Nanobody variants against the anti-sigma F factor antagonist

The target is the anti-sigma F factor antagonist from Methanobrevibacter: MELIKNKDESSLDVKIIGRLDTNTAPILEKELSNDLPDIKELTFDFEELFYISSAGLRVILSTQKIMNAQGKMLIKNVNGLVMEVFDATGFVDILTIE

The starting nanobody, numbered sequentially along its chain, is: EVQLVESGGGLVQPGGSLRLSCAASGFTADFSIDSWVRQAPGKGLEWIGRIITDWGTTYNPSLKSLVTISRDNSKNTLYLQMNSLRAEDTATYYCAKIVVNNLPGSGLSLKYYWGQGTTVTVSS

Modelled complex:
Amino acid sequence: MELIKNKDESSLDVKIIGRLDTNTAPILEKELSNDLPDIKELTFDFEELFYISSAGLRVILSTQKIMNAQGKMLIKNVNGLVMEVFDATGFVDILTIE
Amino acid sequence: EVQLVESGGGLVQPGGSLRLSCAASGFTADFSIDSWVRQAPGKGLEWIGRIITDWGTTYNPSLKSLVTISRDNSKNTLYLQMNSLRAEDTATYYCAKIVVNNLPGSGLSLKYYWGQGTTVTVSS
Repeated sequence: MELIKNKDESSLDVKIIGRLDTNTAPILEKELSNDLPDIKELTFDFEELFYISSAGLRVILSTQKIMNAQGKMLIKNVNGLVMEVFDATGFVDILTIE
Repeated sequence: EVQLVESGGGLVQPGGSLRLSCAASGFTADFSIDSWVRQAPGKGLEWIGRIITDWGTTYNPSLKSLVTISRDNSKNTLYLQMNSLRAEDTATYYCAKIVVNNLPGSGLSLKYYWGQGTTVTVSS
């Protein structure tokens, strides 16, 4: 897993490349805990996210909880398979997806 | 073997209240989505609400003031509290569980489990 982070004032863009799984989800969670203070707008880019596990989903949900308290979170470039999971589970009612 | 069994349905007068239960057994998943859905006679399925592991509850906006969904994890039981019932709430009520499993190489898979349903009739 690779993360490309782009911070500008109170905006943070995070592109996730590769796999967000049981091994890598804790890494993302730790980096977000360091990066999210003072962030008002968070964007995840899933264009090159090829695998997401339940551990990965739980990190995305916990991050949405944090951002509900301090700003906004957006997820973009979600592929069709992941989007069907979000629809079926009701995550589309929680997450903002483009 | 995974099973969902609804109970608590029956005949209730308009203005009454009713609590439905959905007992789950055979589940070992640590992440799931638990839902209530209903189907009125001659109508399609209408989503009521859901509980998502580690998040909380979301509701159909048109029903939010009438229903409360809760879960007792020690009993693996999902509840639907309904208040101020009207004839239009007459339906078969189903609980459903979506278990999110990880597949090697391809990511996520969803397994869907449905109960048999319990019938609620609101009539004077």

Every structure and effect described here is a computed prediction, with no binding measurements behind it.

What does D30R/W55A do to the starting binder? Its D30, in CDR1, grazes target R58, while W55, in CDR2, rests against target Q64, K65 and I94. The candidate comes out behind in the prediction. It cannot be placed reliably on the target. Losing the broad tryptophan ring is a plausible cause, though R30 might also repel target R58.

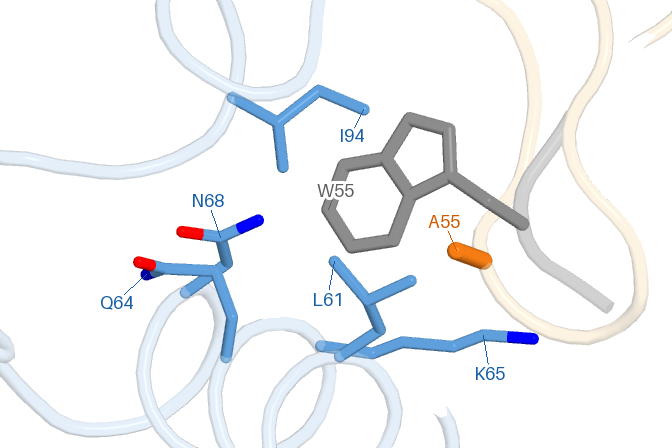
W55A is shown with the old side chain in gray, the new one in orange and target L61, Q64, K65, N68 and I94 in blue. Each close-up shows one of several predicted models, with close polar atoms joined by dashes; the discussion ignores those that don't recur across predictions.

How does N102Q fare? In CDR3, N102 touches target S53 and hydrogen-bonds to the backbone and side chain of S54. The change is expected to reduce affinity. No dependable pose emerges, perhaps because the extra methylene carries the amide past its partners.

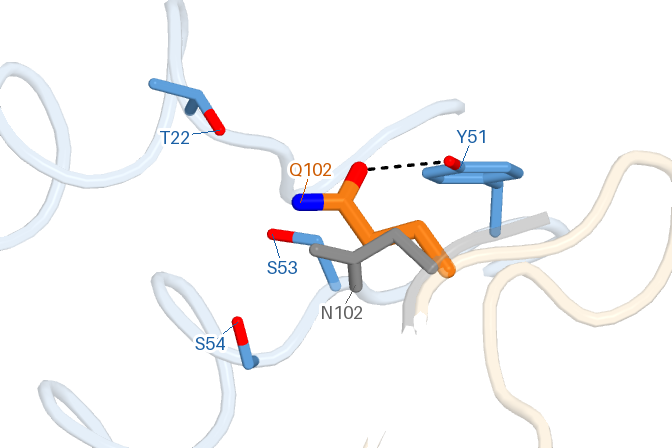
N102Q is shown near target Y51, S53 and S54.

What follows from F31K/L103Y? Binder F31 nestles among target S54, L57, R58, L61 and F91, and binder L103 makes a backbone hydrogen bond to target Y51. The pair falls behind the start in the prediction. Its placement is uncertain. A lysine seems ill suited to a largely hydrophobic patch beside an arginine, but either change could be responsible.

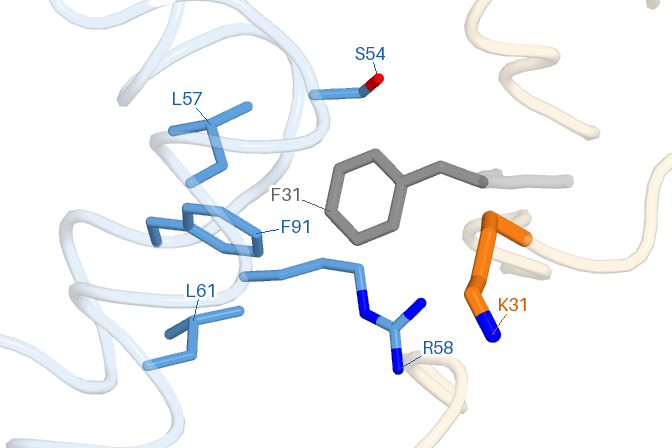
F31K is shown among target S54, L57, R58, L61 and F91.

Does I52F/G105S alter the picture? Binder I52 leans on target F91, and binder G105 just brushes target Y51. Predicted affinity is about the same, so the start remains the current lead. F52 reaches target G90, F91 and I94, binder I33 also meets F91, and S105 stays at the fringe. The added contacts bring no evident benefit.

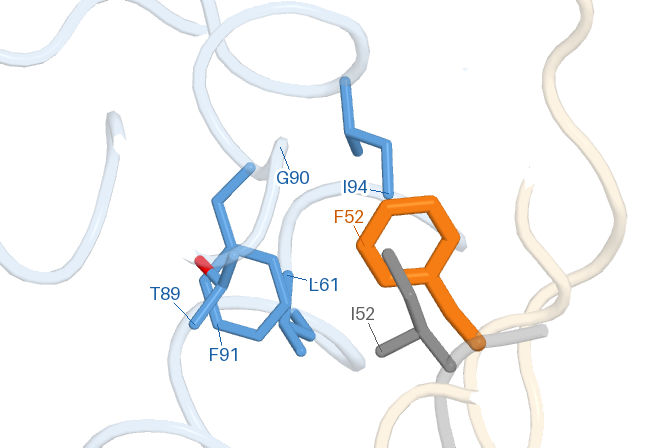
I52F is shown beside target G90, F91 and I94.

What about L110M? The binder's leucine lies against target V85 and T89. In the prediction, this candidate trails the current lead. It has no trustworthy pose, which may mean that a branched leucine fits this helix surface better than a flexible methionine.

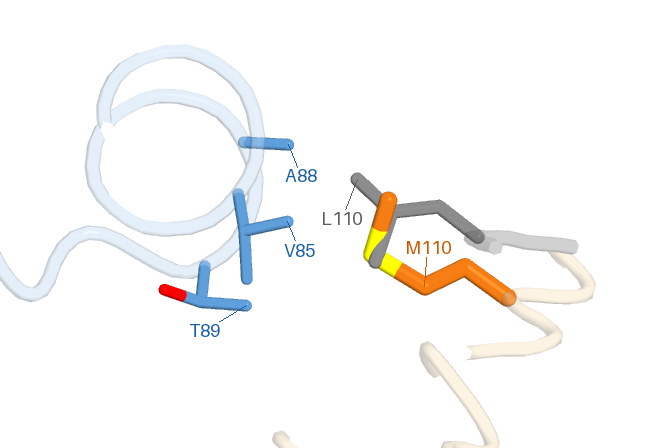
L110M is shown with target V85, A88 and T89.

Where does D30N/R50S land? Binder D30 has only a glancing contact with target R58, whereas R50, in CDR2, touches target T89 and G90 and forms a salt bridge with D93. Together the changes are expected to reduce affinity. The complex is too uncertain to inspect, and the missing salt bridge is a likely but untested explanation.

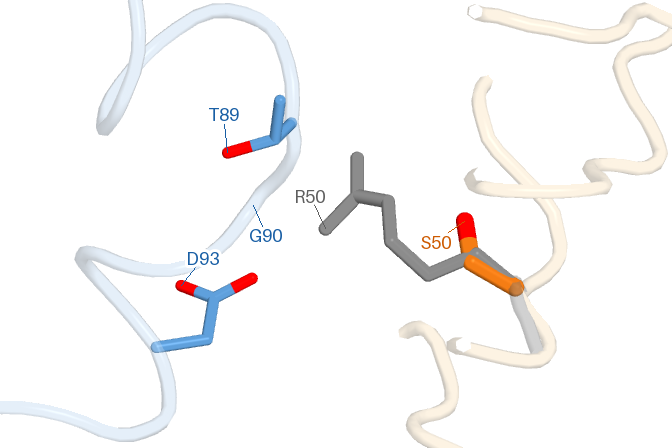
R50S is laid onto the earlier design's pose, near target T89, G90 and D93.

How does N102D compare? Binder N102 sits against target S53 and hydrogen-bonds to S54. The candidate comes out ahead in the prediction and becomes the current lead. D102 keeps those interactions and adds packing against S54. Aspartate has the reach of asparagine, unlike glutamine, and its charge probably makes it a better acceptor for the serine's backbone NH and hydroxyl.

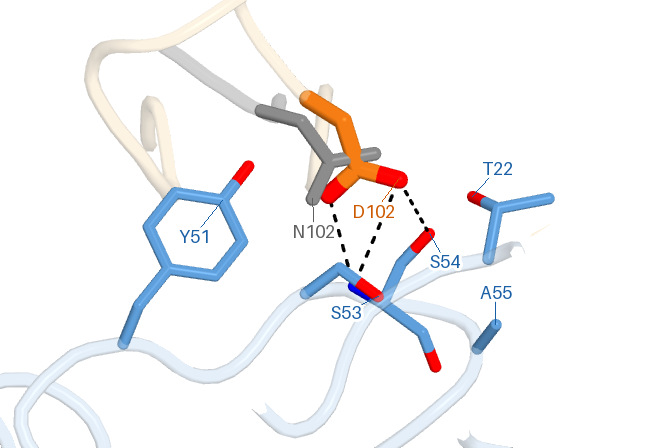
N102D is shown with target T22, S53, S54 and A55.

Does S106T matter on this new background? Binder S106 only skims target Y51. The prediction is essentially unchanged, and the change is not kept. T106 skims the same residue, so its extra methyl group appears to have little to do.

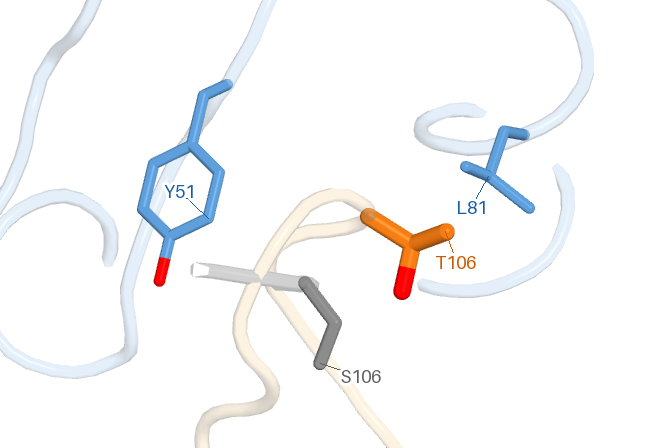
S106T is shown near target Y51 and L81.

What happens with V100I/D102L? Binder V100 lightly touches target S54 and L57, while D102 contacts target S53 and holds the hydrogen bonds to S54. The pair is expected to reduce affinity sharply. No reliable pose is found. A leucine side chain cannot make those bonds, which fits a need for a short polar residue at 102, although V100I may contribute.

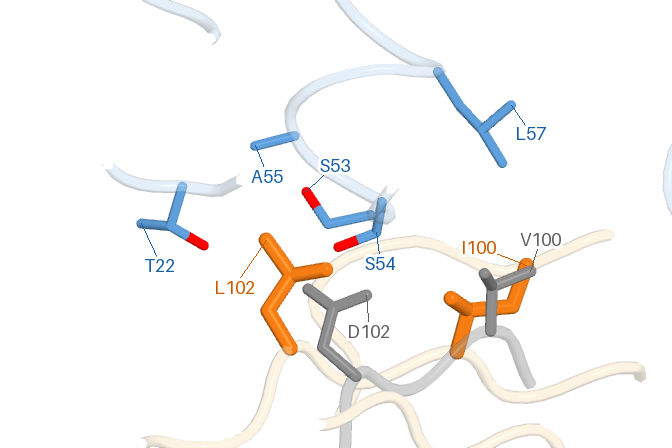
V100I/D102L is laid onto the earlier design's pose, near target S53, S54 and L57.

What is the effect of I33V/I98L? Binder I33 rests on target T89, and I98, in CDR3, hardly reaches target A88. This candidate comes out far ahead in the prediction, and both changes join N102D in the current lead. V33 still meets T89, while L98 now lies against both A88 and T89. Elsewhere, binder I52 gains contact with target I94, and binder D54 with target R58. Binder D30 trades a salt bridge to R58 for a backbone hydrogen bond, and binder L108 leaves target S54 and L57. The reshaped pair probably fits the helix more closely, but the credit cannot be divided.

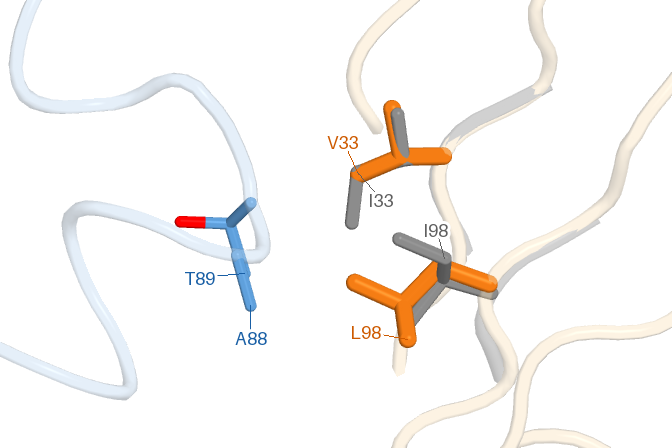
I33V/I98L is shown against target A88 and T89.

How does S106G/L108V turn out? In the current lead, S106 hydrogen-bonds to target R19, and L108 touches target S53 and V85. The changes are expected to enhance affinity, and both are carried forward. V108 keeps the same partners, G106 grazes target R19 and Y51, and binder L110 gains target E84, while binder G107 loses a backbone hydrogen bond to Y51. The contacts do not clearly explain the gain, though smaller residues may let CDR3 settle more comfortably.

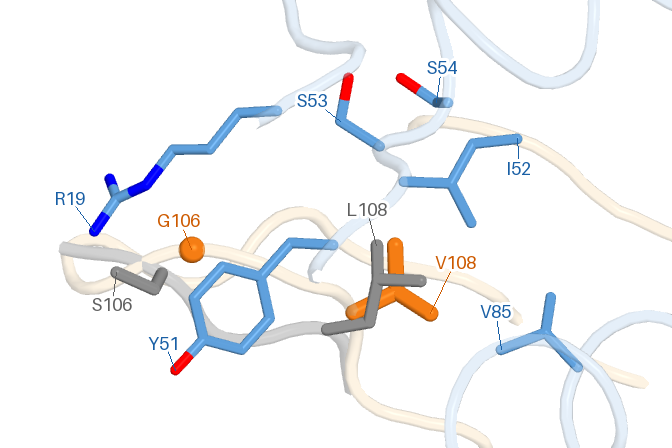
S106G/L108V is shown with target R19, Y51, S53 and V85.

What does W55Q do? The binder's tryptophan now covers target L61, Q64, K65 and I94. The prediction puts the candidate behind the current lead. Q55 retains L61 and hydrogen-bonds to K65, but binder F31 loses L61, and binder D54 loses its packing and salt bridge with target R58. A new hydrogen bond apparently cannot replace a broad ring that also supports its neighbours.

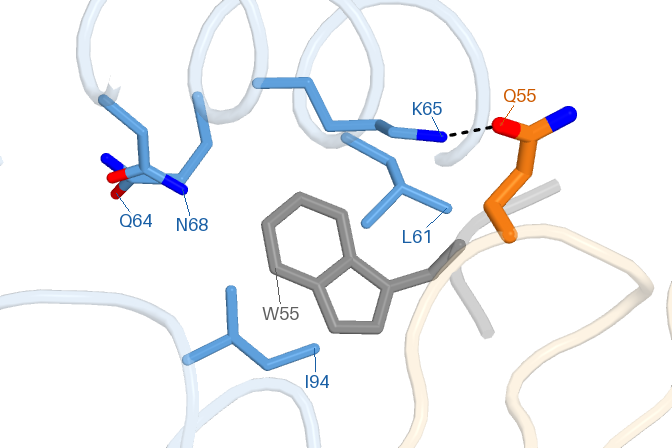
W55Q is shown beside target L61, Q64, K65 and I94.

And G106T/G107V? Both binder glycines sit at the edge of the interface, G106 near target R19 and Y51, and G107 near target Y51 and I52. A large reduction in affinity is expected. The new residues still make only faint contact. Binder F31 gains target S54, but binder I52 and L110 lose target F91 and E84, respectively. Beta-branched residues may restrict the loop's shape. Threonine was tolerated at 106 on an earlier background, which casts suspicion on G107V or the combination.

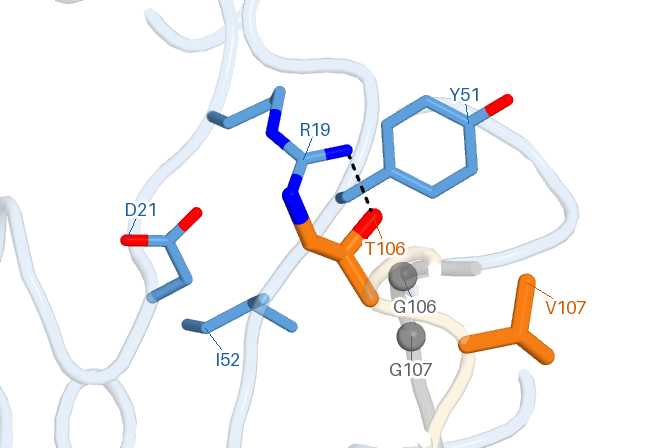
G106T/G107V is shown near target R19, D21, Y51 and I52.

Where does R50G/L98F stand? Binder R50 touches target G90 and pairs with D93, while binder L98 lies on target A88 and T89. The candidate finishes far behind in the prediction. G50 has no lasting contact, whereas F98 keeps the leucine's partners. Other contacts shift, with binder V108 exchanging target V85 for Y51 and binder L110 losing target E84. The lost salt bridge is a likely cause, though the bulkier ring may also displace CDR3.

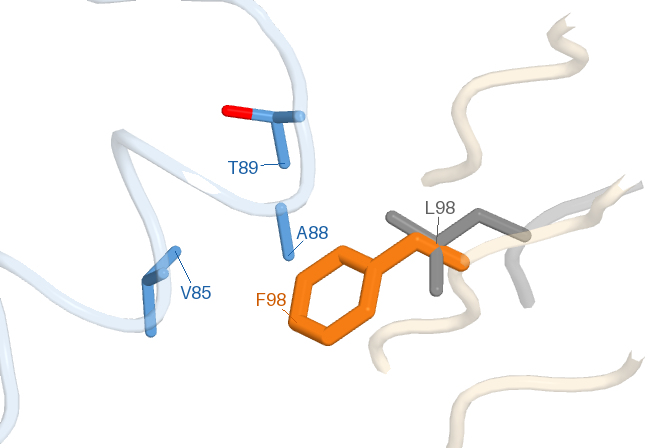
L98F is shown with target V85, A88 and T89.

What comes of R50N/V108I? Binder R50 again starts from its contacts with target G90 and D93, and V108 from target S53 and V85. This pair is expected to reduce affinity greatly. I108 holds the same partners, but N50 finds no steady one, and packing on target L57, F91 and E84 thins out. Asparagine probably lacks the length and charge to engage D93, although V108I is not tested alone.

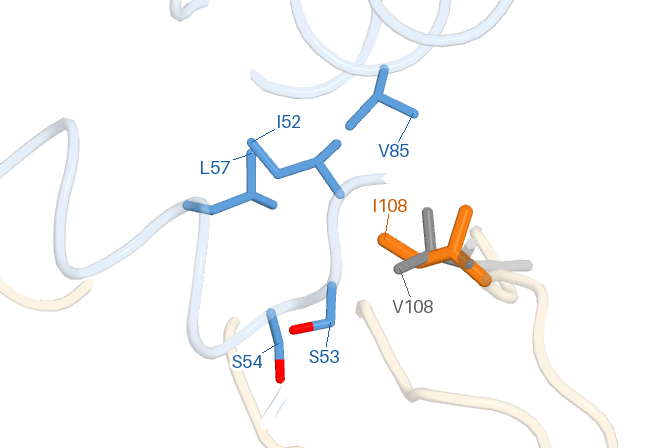
V108I is shown near target S53, L57 and V85.

Does G105E make a difference? Binder G105 forms a backbone hydrogen bond to target R19. The candidate comes out about level in the prediction, and the current lead stays. E105 makes the same bond, presumably because a backbone interaction depends little on this side chain.

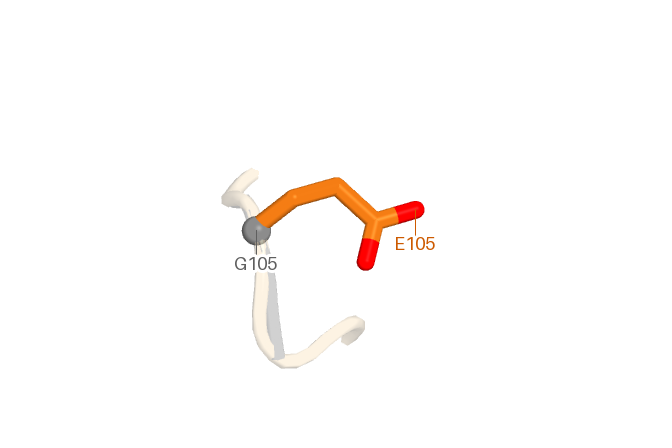
G105E is shown with no target residue close enough to be drawn.

The best design of the series carries I33V/I98L/N102D/S106G/L108V and comes out far ahead of the start, with a confidently predicted interface. Its sequence is: EVQLVESGGGLVQPGGSLRLSCAASGFTADFSVDSWVRQAPGKGLEWIGRIITDWGTTYNPSLKSLVTISRDNSKNTLYLQMNSLRAEDTATYYCAKLVVNDLPGGGVSLKYYWGQGTTVTVSS

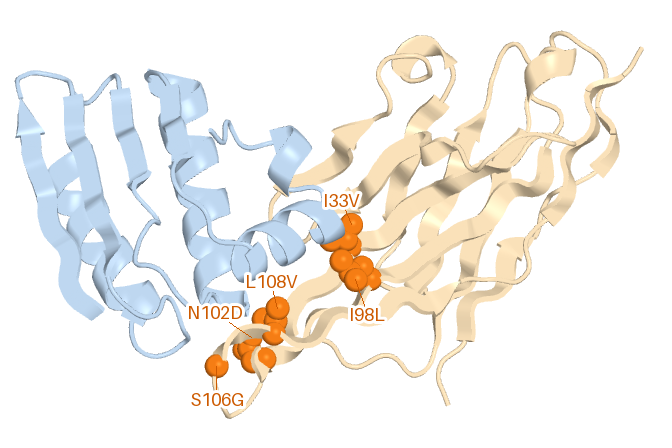
The whole final complex is shown with the target in pale blue, the binder in pale orange and the side chains that differ from the start as orange spheres.

For this target, the predictions favor hydrophobic cover of the helices, flanked by well-placed polar groups. Aromatic side chains suit binder positions 31 and 55: F31 lies on target L57, R58, L61 and F91, and W55 on target L61, Q64, K65 and I94. Binder I52 and T58 complete the cover around I94. Along the target helix from E84 to T89, the preferred binder set is the aliphatic V33, L98, V108 and L110, and shape seems to matter even among similar residues.

Among polar positions, the clearest preference is for a short hydrogen-bond acceptor at binder 102, ideally aspartate, facing target S54. A long, positive side chain appears valuable at binder 50, opposite target D93, since every candidate lacking the arginine falls behind, though each also carries another change. Binder D54 supplies a further salt bridge, to target R58.

The predictions argue against lengthening residue 102, shrinking W55 or putting methionine at 110. With less certainty, because the changes come in pairs, they also disfavor a lysine at 31, a nonpolar residue at 102, the loss of R50 and beta-branched residues at both 106 and 107. Binder position 105 tolerates substitution, while the two positions after it fare best as glycines.